# Side-chain swaps in a minibinder for a Crp/Fnr family regulator

The target is a Crp/Fnr family transcriptional regulator from Pseudomonadota.

Target sequence: MNIHASLPIAFPSQPRHSPSSIEPRCDFIQQGDTVVRPRLVLEGWAAGYRITFDGRRQLTNLYLPGEIIGVWRSNQPSFYHAVMSISRLQLIEFGSLPESDVVELECALIERQLENSIFRLGCLSAYERMAHLFLELGERLAMRGQGEADSYHMPLTQELLADLVGISSVHVNRTLQQMRADGVIRLVNCRLEILDREELADQVNYQPLF

Starting minibinder: MTLAERVERAAEQAAAVIEAARSGAMGEEEAEREVTRLKRELLDVLEKTDDPDVRELIAWTIYDLNNYR

Structure prediction before any mutation:
């Protein structure tokens, strides 16, 4: 069930107040909603997703700290997916449209992230999908000064990982157990560590995003 | 000093740190310390203001600091 959130900017008759915080696991953008203002993620993670008519879910985008929700080129004003918070989310709106250089860079990064998703789904085994994803998330966080490439806070549940990498939750669970047993990762209390990043990147054909 | 003035000063300092880091005039460790300090100050002001112009300058300054490399 999607909660249709009240739009704080629908009535700008007093000092503009947007919620700066969204509780975990809350939908706050619906598919088809107009992109009014981009929002910078100050803290927390969010996911863009789509659902089939029979209820199967695919996470298509992640929005990490330091990234922007609602980056758009002119003539593309609506969201193609719904967005939910994963963890407690802190956002700040840009009041003006981004400079075109910013839009081009952010769109190029999103395109490469989507290409990575296609590569994982089309070519990689379950183990390789998980490894490749963890390498990408580390790079994205490090690029924005939000963590280290091989050690970061990772709040995705096994169910969310499953919907992101296109396998069952049971398969995700077994894959994580194997990766720990192999000494490839450590994952304790939502802290992910990649024990030999360079070696893992070679094993899964990881290419840097930029 | 007003909240707006604090943010304007922090934005000026951010631009200087970013330029120094990119040109090599400031080492990576010092740049990280200055970026961290400036982000903390901007977030502190963010908690204290609902002025949309001040909040927008905060947003852009944090964005630039997150992407200084």
């Amino acid at each position: 069930m999607n909660i249709h959130a009240s739009l704080p900017i629908a009535f700008p008759s007093q000092p503009r107040h947007s919620p700066s915080s969204i509780e975990p696991r809350c939908d706050f953008i619906q598919q088809g909603d107009t992109v009014v203002r981009p929002r910078l993620v100050l803290e927390g993670w969010a996911a863009g997703y789509r659902i089939t008519f029979d209820g199967r879910r695919q996470l298509t985008n992640l929005y990490l700290p330091g990234e922007i929700i609602g980056v758009w080129r002119s003539n593309q004003p609506s969201f193609y997916h719904a967005v939910m918070s994963i963890s407690r989310l802190q956002l700040i709106e840009f009041g003006s449209l981004p400079e075109s250089d910013v839009v081009e860079l952010e769109c190029a990064l999103i395109e490469r992230q989507l290409e990575n998703s296609i590569f994982r789904l089309g070519c990689l085994s379950a183990y390789e999908r998980m490894a490749h994803l963890f390498l990408e998330l580390g790079e994205r966080l490090a690029m924005r000064g939000q963590g280290e490439a091989d050690s970061y806070h990772m709040p995705l549940t096994q169910e969310l990982l499953a919907d992101l990498v296109g396998i069952s939750s049971v398969h995700v669970n077994r894959t994580l157990q194997q990766m720990r047993a192999d000494g490839v990762i450590r994952l304790v209390n939502c802290r992910l560590e990649i024990l030999d990043r360079e070696e893992l990147a070679d094993q899964v054909n990881y290419q840097p995003l930029f | 000093m007003t909240l707006a003035e604090r943010v304007e000063r922090a934005a000026e300092q951010a631009a200087a740190v970013i330029e120094a880091a990119r040109s090599g005039a400031m080492g990576e460790e010092e740049a990280e310390r200055e970026v961290t300090r400036l982000k903390r100050e901007l977030l502190d002001v963010l908690e204290k203001t609902d002025d949309p112009d001040v909040r927008e300058l905060i947003a852009w300054t944090i964005y630039d600091l997150n992407n200084y490399r």

Nothing here was measured: all structures and effects on binding come from computational prediction.

## 1. E56Q and Y63I

Together, E56Q and Y63I are predicted to weaken binding severely. Both sit in the binder's third helix, where Glu56 hydrogen-bonds to the target's Ser96. Tyr63 lies against the target's Leu40, Ile68, Phe94 and Val102 and hydrogen-bonds to Glu106, a combination that isoleucine, shorter and without a hydroxyl, probably cannot reproduce. The mutant has no reliable bound structure, and the starting design remains the parent sequence.

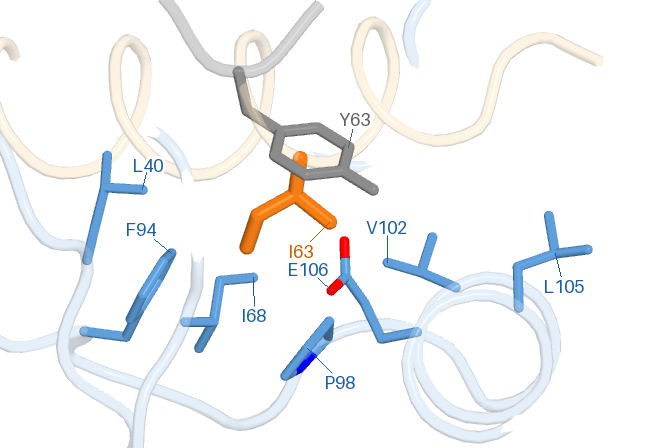
Y63I beside target Leu40, Ile68, Phe94, Val102 and Glu106, with the old side chain gray, the new one orange and target residues blue. Throughout, dashed lines are the polar contacts of just the one model drawn; the text goes by what most predictions agree on, which may be fewer bonds.

## 2. T2S

T2S is predicted to be tolerated, with essentially no change in binding. Neither threonine nor serine keeps a contact with the target from this loop at the binder's N-terminus, so the lost methyl group probably matters little. Thr2 stays.

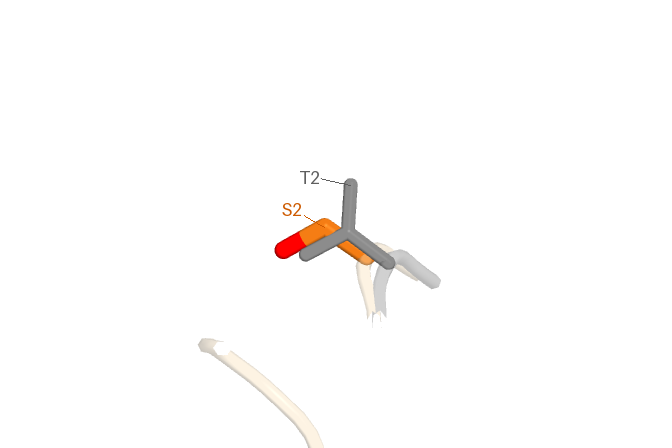
T2S, with no target residue near enough to draw.

## 3. L46V and D50E

The mutant carrying L46V and D50E is expected to be a stronger binder. In the binder's second helix, Val46 touches the target's Ile92 just as leucine did. In the following loop, Asp50 rested against the target's His17, whereas Glu50 only grazes Arg16. These contacts do not explain the gain. Both swaps enter the parent sequence.

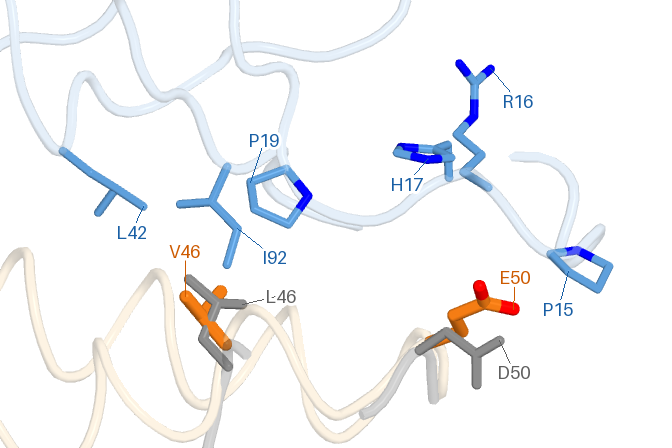
L46V and D50E near target Arg16, His17, Leu42 and Ile92.

## 4. I62W and Y63F

Combining I62W with Y63F is predicted to be highly damaging. Trp62 still covers the target's Leu40 and Leu42. Phe63 retains Ile68, Phe94 and Val102 but loses Leu40 and, lacking a hydroxyl, the hydrogen bond to Glu106. The binder's Trp60 also leaves target Val102, and its Asn66 releases Gln146, although Lys39 and Leu43 find new contacts. The missing hydroxyl, the bulky tryptophan or both could be responsible. Neither swap is kept.

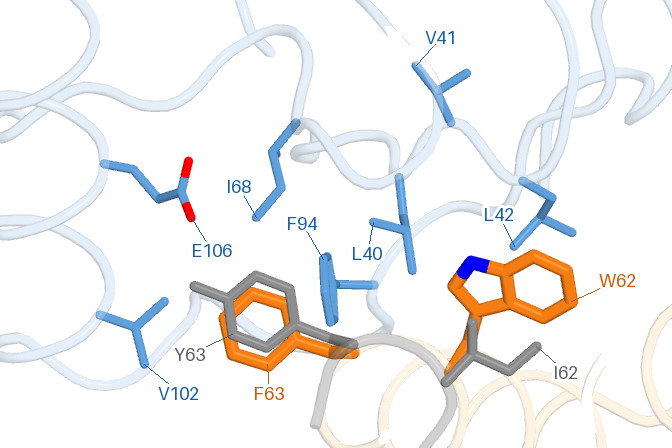
Y63F and I62W among target Leu40, Leu42, Ile68, Phe94, Val102 and Glu106.

## 5. E50D and Y63H

With E50D and Y63H, a much weaker binder is expected. Asp50 has no lasting contact, while His63 loses the target's Leu40 and Glu106, as phenylalanine did. The binder's Trp60 and Asn66 again part from Val102 and Gln146. Since E50D merely restores the starting residue, suspicion falls mainly on histidine, which can form hydrogen bonds but lacks tyrosine's reach. The parent sequence stands.

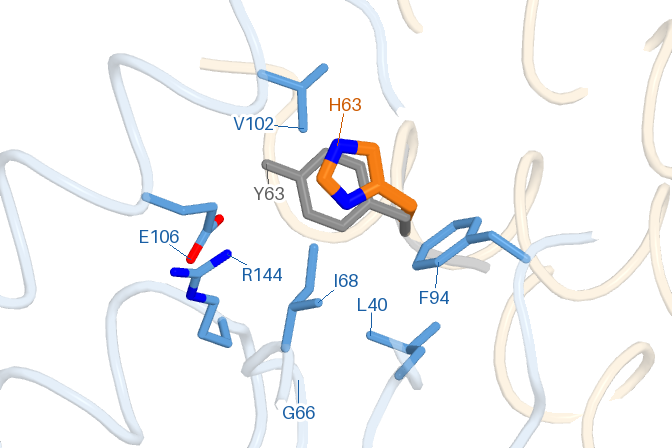
Y63H with target Leu40, Ile68, Phe94, Val102 and Glu106.

## 6. K39A and N67Q

The pair K39A and N67Q is predicted to weaken binding. Lys39, in the binder's second helix, brushes the target's Arg144, Gly145 and Gln146, and alanine loses that light contact. Gln67, in the third helix, preserves asparagine's hydrogen bond to Arg144, and the binder's Arg69 gains contact with Ala142. The cost may come from shortening the lysine or lengthening the amide, but the contacts do not settle it. Both swaps are dropped.

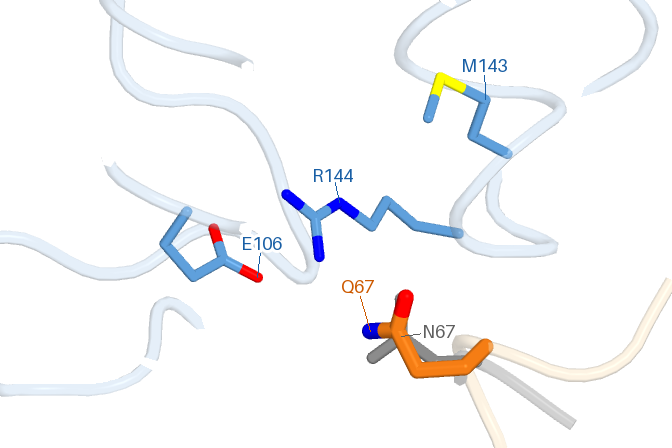
N67Q near target Glu106, Met143 and Arg144.

## 7. E56K and N67R

E56K with N67R is predicted to be damaging. Lys56 lies against the target's Phe94 and Gly95 but gives up glutamate's hydrogen bonds to Ser96. Arg67 replaces a hydrogen bond to the target's Arg144 with a close approach of positive charges. Both sites appear to prefer a hydrogen-bond acceptor, though their shares of the loss are unknown. The mutant is set aside.

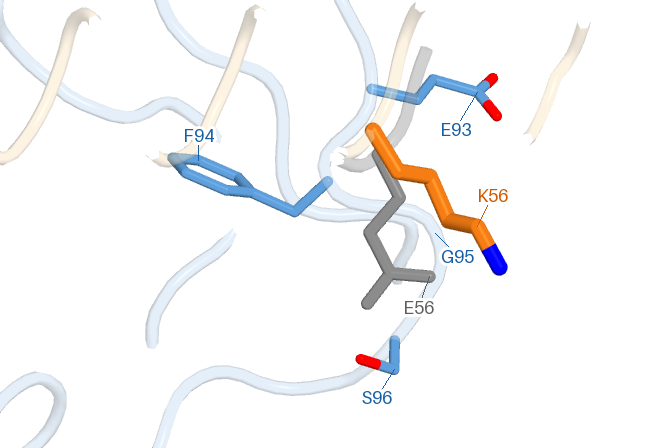
E56K beside target Phe94, Gly95 and Ser96.

## 8. N66D

N66D alone yields what is expected to be a weaker binder. This third-helix residue keeps its hydrogen bond to the target's Gln146 but shifts its packing from Arg144 to the target's Gly66. A nearby arginine evidently does not guarantee that an acid will help, perhaps because a partly buried carboxylate sheds water at a greater cost than a neutral amide. Asn66 is retained.

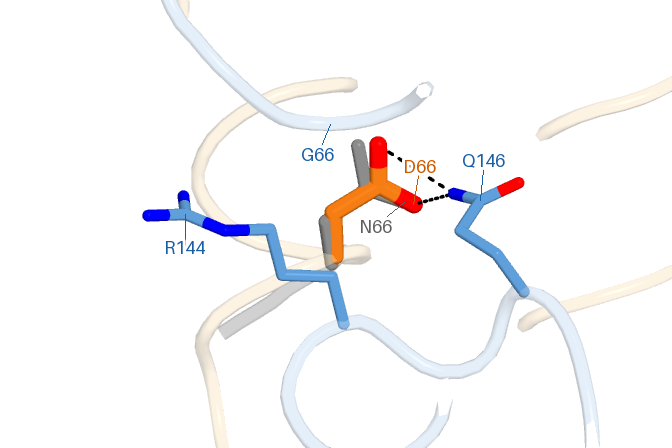
N66D with target Gly66, Arg144 and Gln146.

## 9. E50R and Y63N

A large loss of binding is predicted for E50R with Y63N. No dependable complex emerges, so the explanation rests on the old contacts. Asparagine is probably too small and polar to cover the hydrophobic target patch beneath Tyr63, and Arg50 could add repulsion near the target's Arg16. Neither swap goes forward.

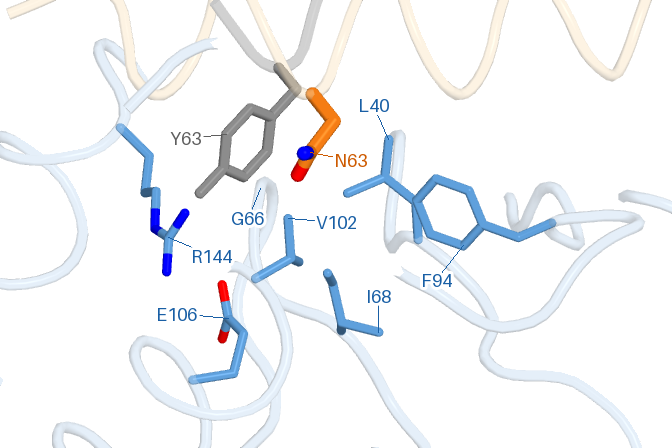
Y63N amid target Leu40, Ile68, Phe94, Val102 and Glu106.

## 10. V46Y and Y63R

The V46Y and Y63R mutant is expected to be a far weaker binder. Its placement on the target is too uncertain to read contacts from. Arginine has the length to approach the target's Glu106 but would bring charge onto the hydrophobic patch, while Tyr46 may crowd the target's Ile92. The parent sequence is unchanged.

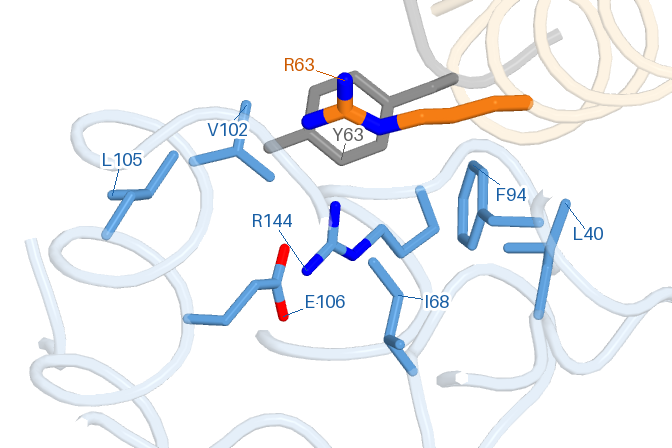
Y63R with target Leu40, Ile68, Phe94, Val102, Glu106 and Arg144.

## 11. E50S

Predicted binding stays about level with E50S. Serine settles against the target's Arg16 and His17, where glutamate only skimmed Arg16. This binder loop therefore seems not to need a negative charge, and closer contact brings no evident benefit. Glu50 remains.

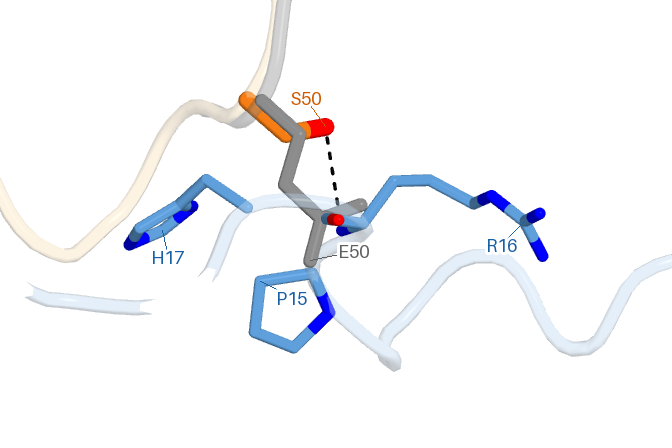
E50S next to target Pro15, Arg16 and His17.

## 12. L43M and D64N

L43M together with D64N is predicted to be advantageous. In the binder's second helix, Met43 keeps leucine's contact with the target's Leu42 and extends to Glu43, plausibly through its longer, more flexible chain. Position 64 has no persistent target contact before or after, but removing its charge could still matter. The gain belongs to the pair, and this mutant becomes the parent sequence.

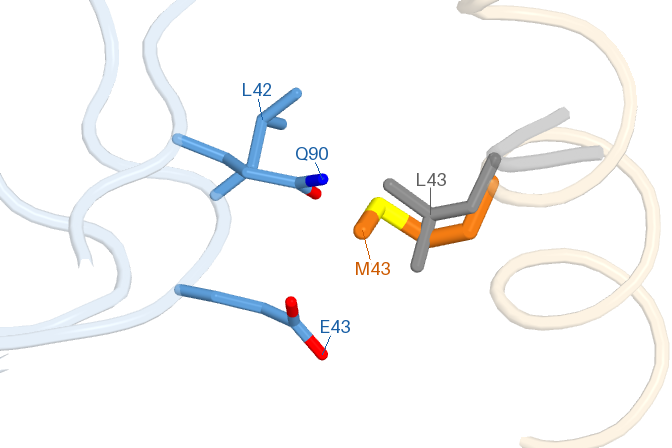
L43M near target Leu42, Glu43 and Gln90.

## 13. E50S and R55L

Pairing E50S with R55L is predicted to weaken binding. Ser50 trades the target's His17 for a glancing contact with Ser18. Leu55, in the third helix, keeps arginine's contact with the target's Ile92 and adds His17 and Pro19, while the binder's Val46 moves from Ile92 to Pro19. E50S was neutral in an earlier parent sequence, so R55L is the likelier cause, possibly through this rearranged packing. Neither is adopted.

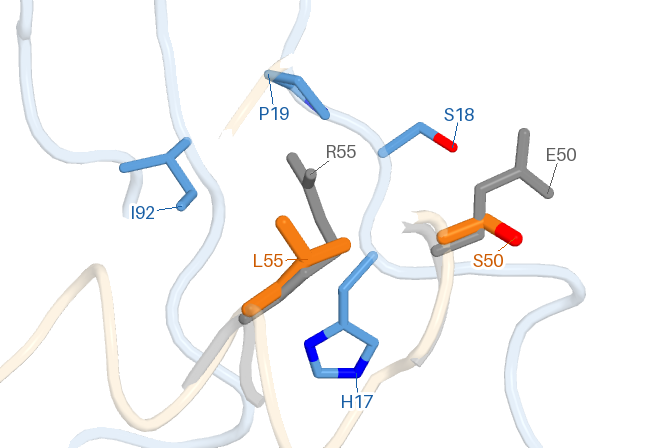
R55L and E50S beside target His17, Ser18, Pro19 and Ile92.

## 14. P52E

P52E is predicted to leave binding much as it was. Proline, near the start of the binder's third helix, makes no regular target contact, and glutamate just reaches the target's Arg16. Such a marginal meeting of opposite charges probably contributes little. The parent sequence keeps Pro52.

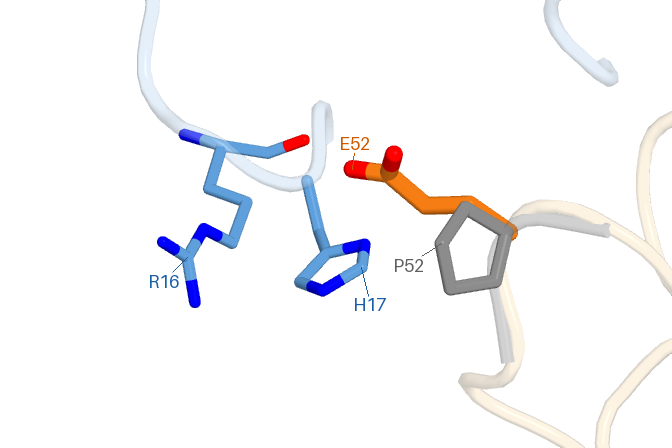
P52E near target Arg16 and His17.

## 15. M43L and V46L

Restoring the starting leucines through M43L and V46L is expected to give a weaker binder. Leu43 holds the target's Leu42 but loses Glu43. Leu46 holds Ile92 but loses Leu42, which valine touches in this parent sequence, and the binder's Arg55 also leaves Ile92. Methionine and valine seem to fit this strand surface better as a pair, and both stay.

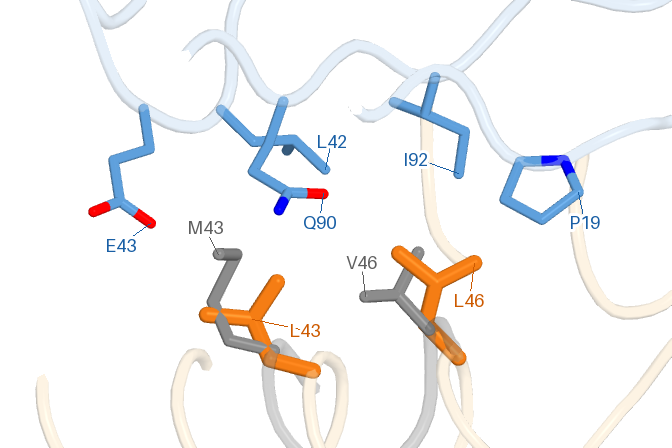
V46L and M43L against target Leu42, Glu43 and Ile92.

## 16. E56D

The single swap E56D is predicted to strengthen binding. Glutamate touches the target's Gly95 and hydrogen-bonds to Ser96. Aspartate keeps these interactions, nestles against Ser96 and hydrogen-bonds to the backbone of both residues. The binder's Trp60 also gains a hydrogen bond to Ser96, although Val46 loses Ile92. The shorter side chain apparently positions the carboxylate better for this target loop, and Asp56 joins the parent sequence.

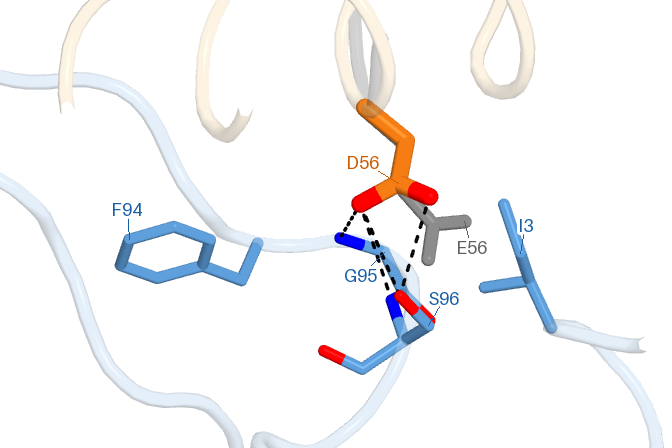
E56D beside target Phe94, Gly95 and Ser96.

## 17. V46G and E50Q

V46G and E50Q are predicted to be tolerated, with no clear net effect. Gly46 loses valine's contact with the target's Leu42. Gln50 rests on Arg16 and His17 in place of the hydrogen bond that Glu50 now makes to His17. Elsewhere, the binder's Glu47 releases target Ser20 and Gln90, Ala59 leaves Ile92, and Trp60 gains Trp72. The lost contacts may be minor or offset by the new ones. The parent sequence is retained.

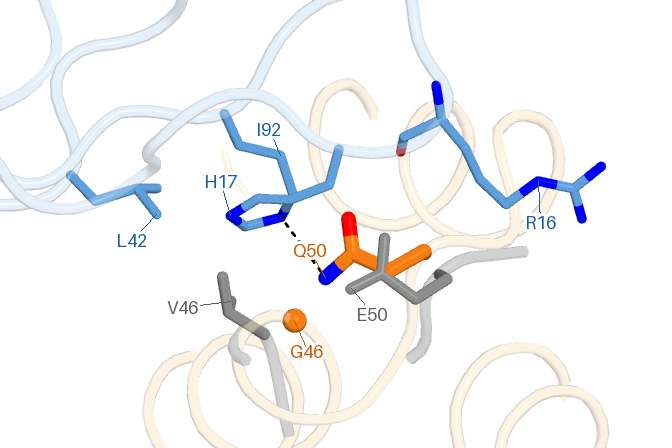
E50Q and V46G near target Arg16, His17, Leu42 and Ile92.

## 18. E50L and R69K

Little change in binding is predicted for E50L with R69K. Leu50 gives up the hydrogen bond to the target's His17 and only brushes Arg16. At the binder's C-terminus, Lys69 loses arginine's faint contact with Ala142, while Trp60 again picks up the target's Trp72. Both edited positions appear peripheral, and neither swap is kept.

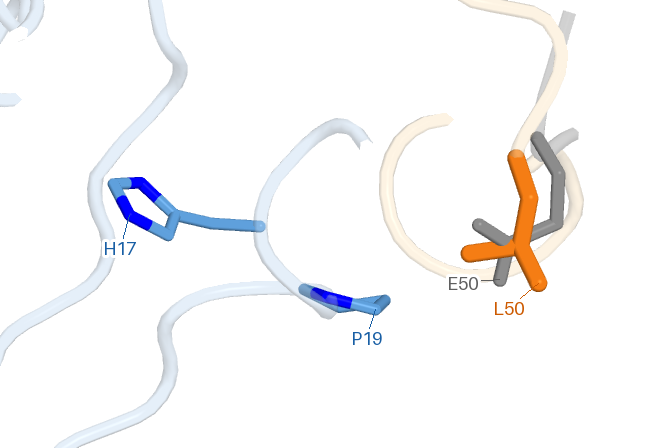
E50L near target His17 and Pro19.

## The resulting design

The best design is mutant 16, which carries L43M, L46V, D50E, E56D and D64N. It has a confidently modelled interface and is expected to be a much stronger binder than the starting design.

Final sequence: MTLAERVERAAEQAAAVIEAARSGAMGEEEAEREVTRLKRELMDVVEKTEDPDVRDLIAWTIYNLNNYR

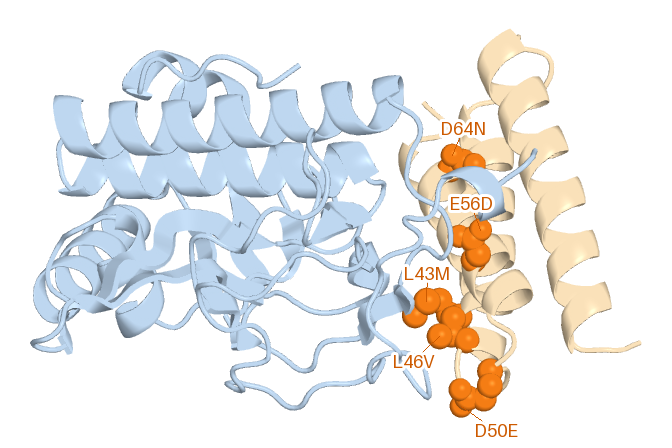
The final complex, with the target pale blue, the binder pale orange and side chains that differ from the start as orange spheres.

## What the target wants

The predictions favor an interface carried by the binder's third helix. Tyr63 supplies a ring for the target's Leu40, Ile68, Phe94 and Val102 and a hydroxyl for Glu106. Every mutant replacing it is predicted to bind far more weakly, although each also carries a second swap. Around it, the binder's Ile58, Ala59, Trp60 and Ile62 cover the hydrophobic surface formed by target Leu40, Leu42, Ile92, Phe94, Pro98 and Val102.

At the polar edges, the predictions favor a short acid at binder position 56, facing Gly95 and Ser96, and asparagines at 66 and 67, facing Gln146 and Arg144. Methionine at 43 and valine at 46 suit the target's Leu42 region, though glycine at 46 is tolerated alongside Gln50. Binder positions 2, 50, 52 and 69 allow some variation.

The clearest things to avoid are replacing Tyr63 and putting aspartate at 66. Paired swaps also caution against positive charge at 56 and 67 and leucine at 55, even where the new side chain adds contacts.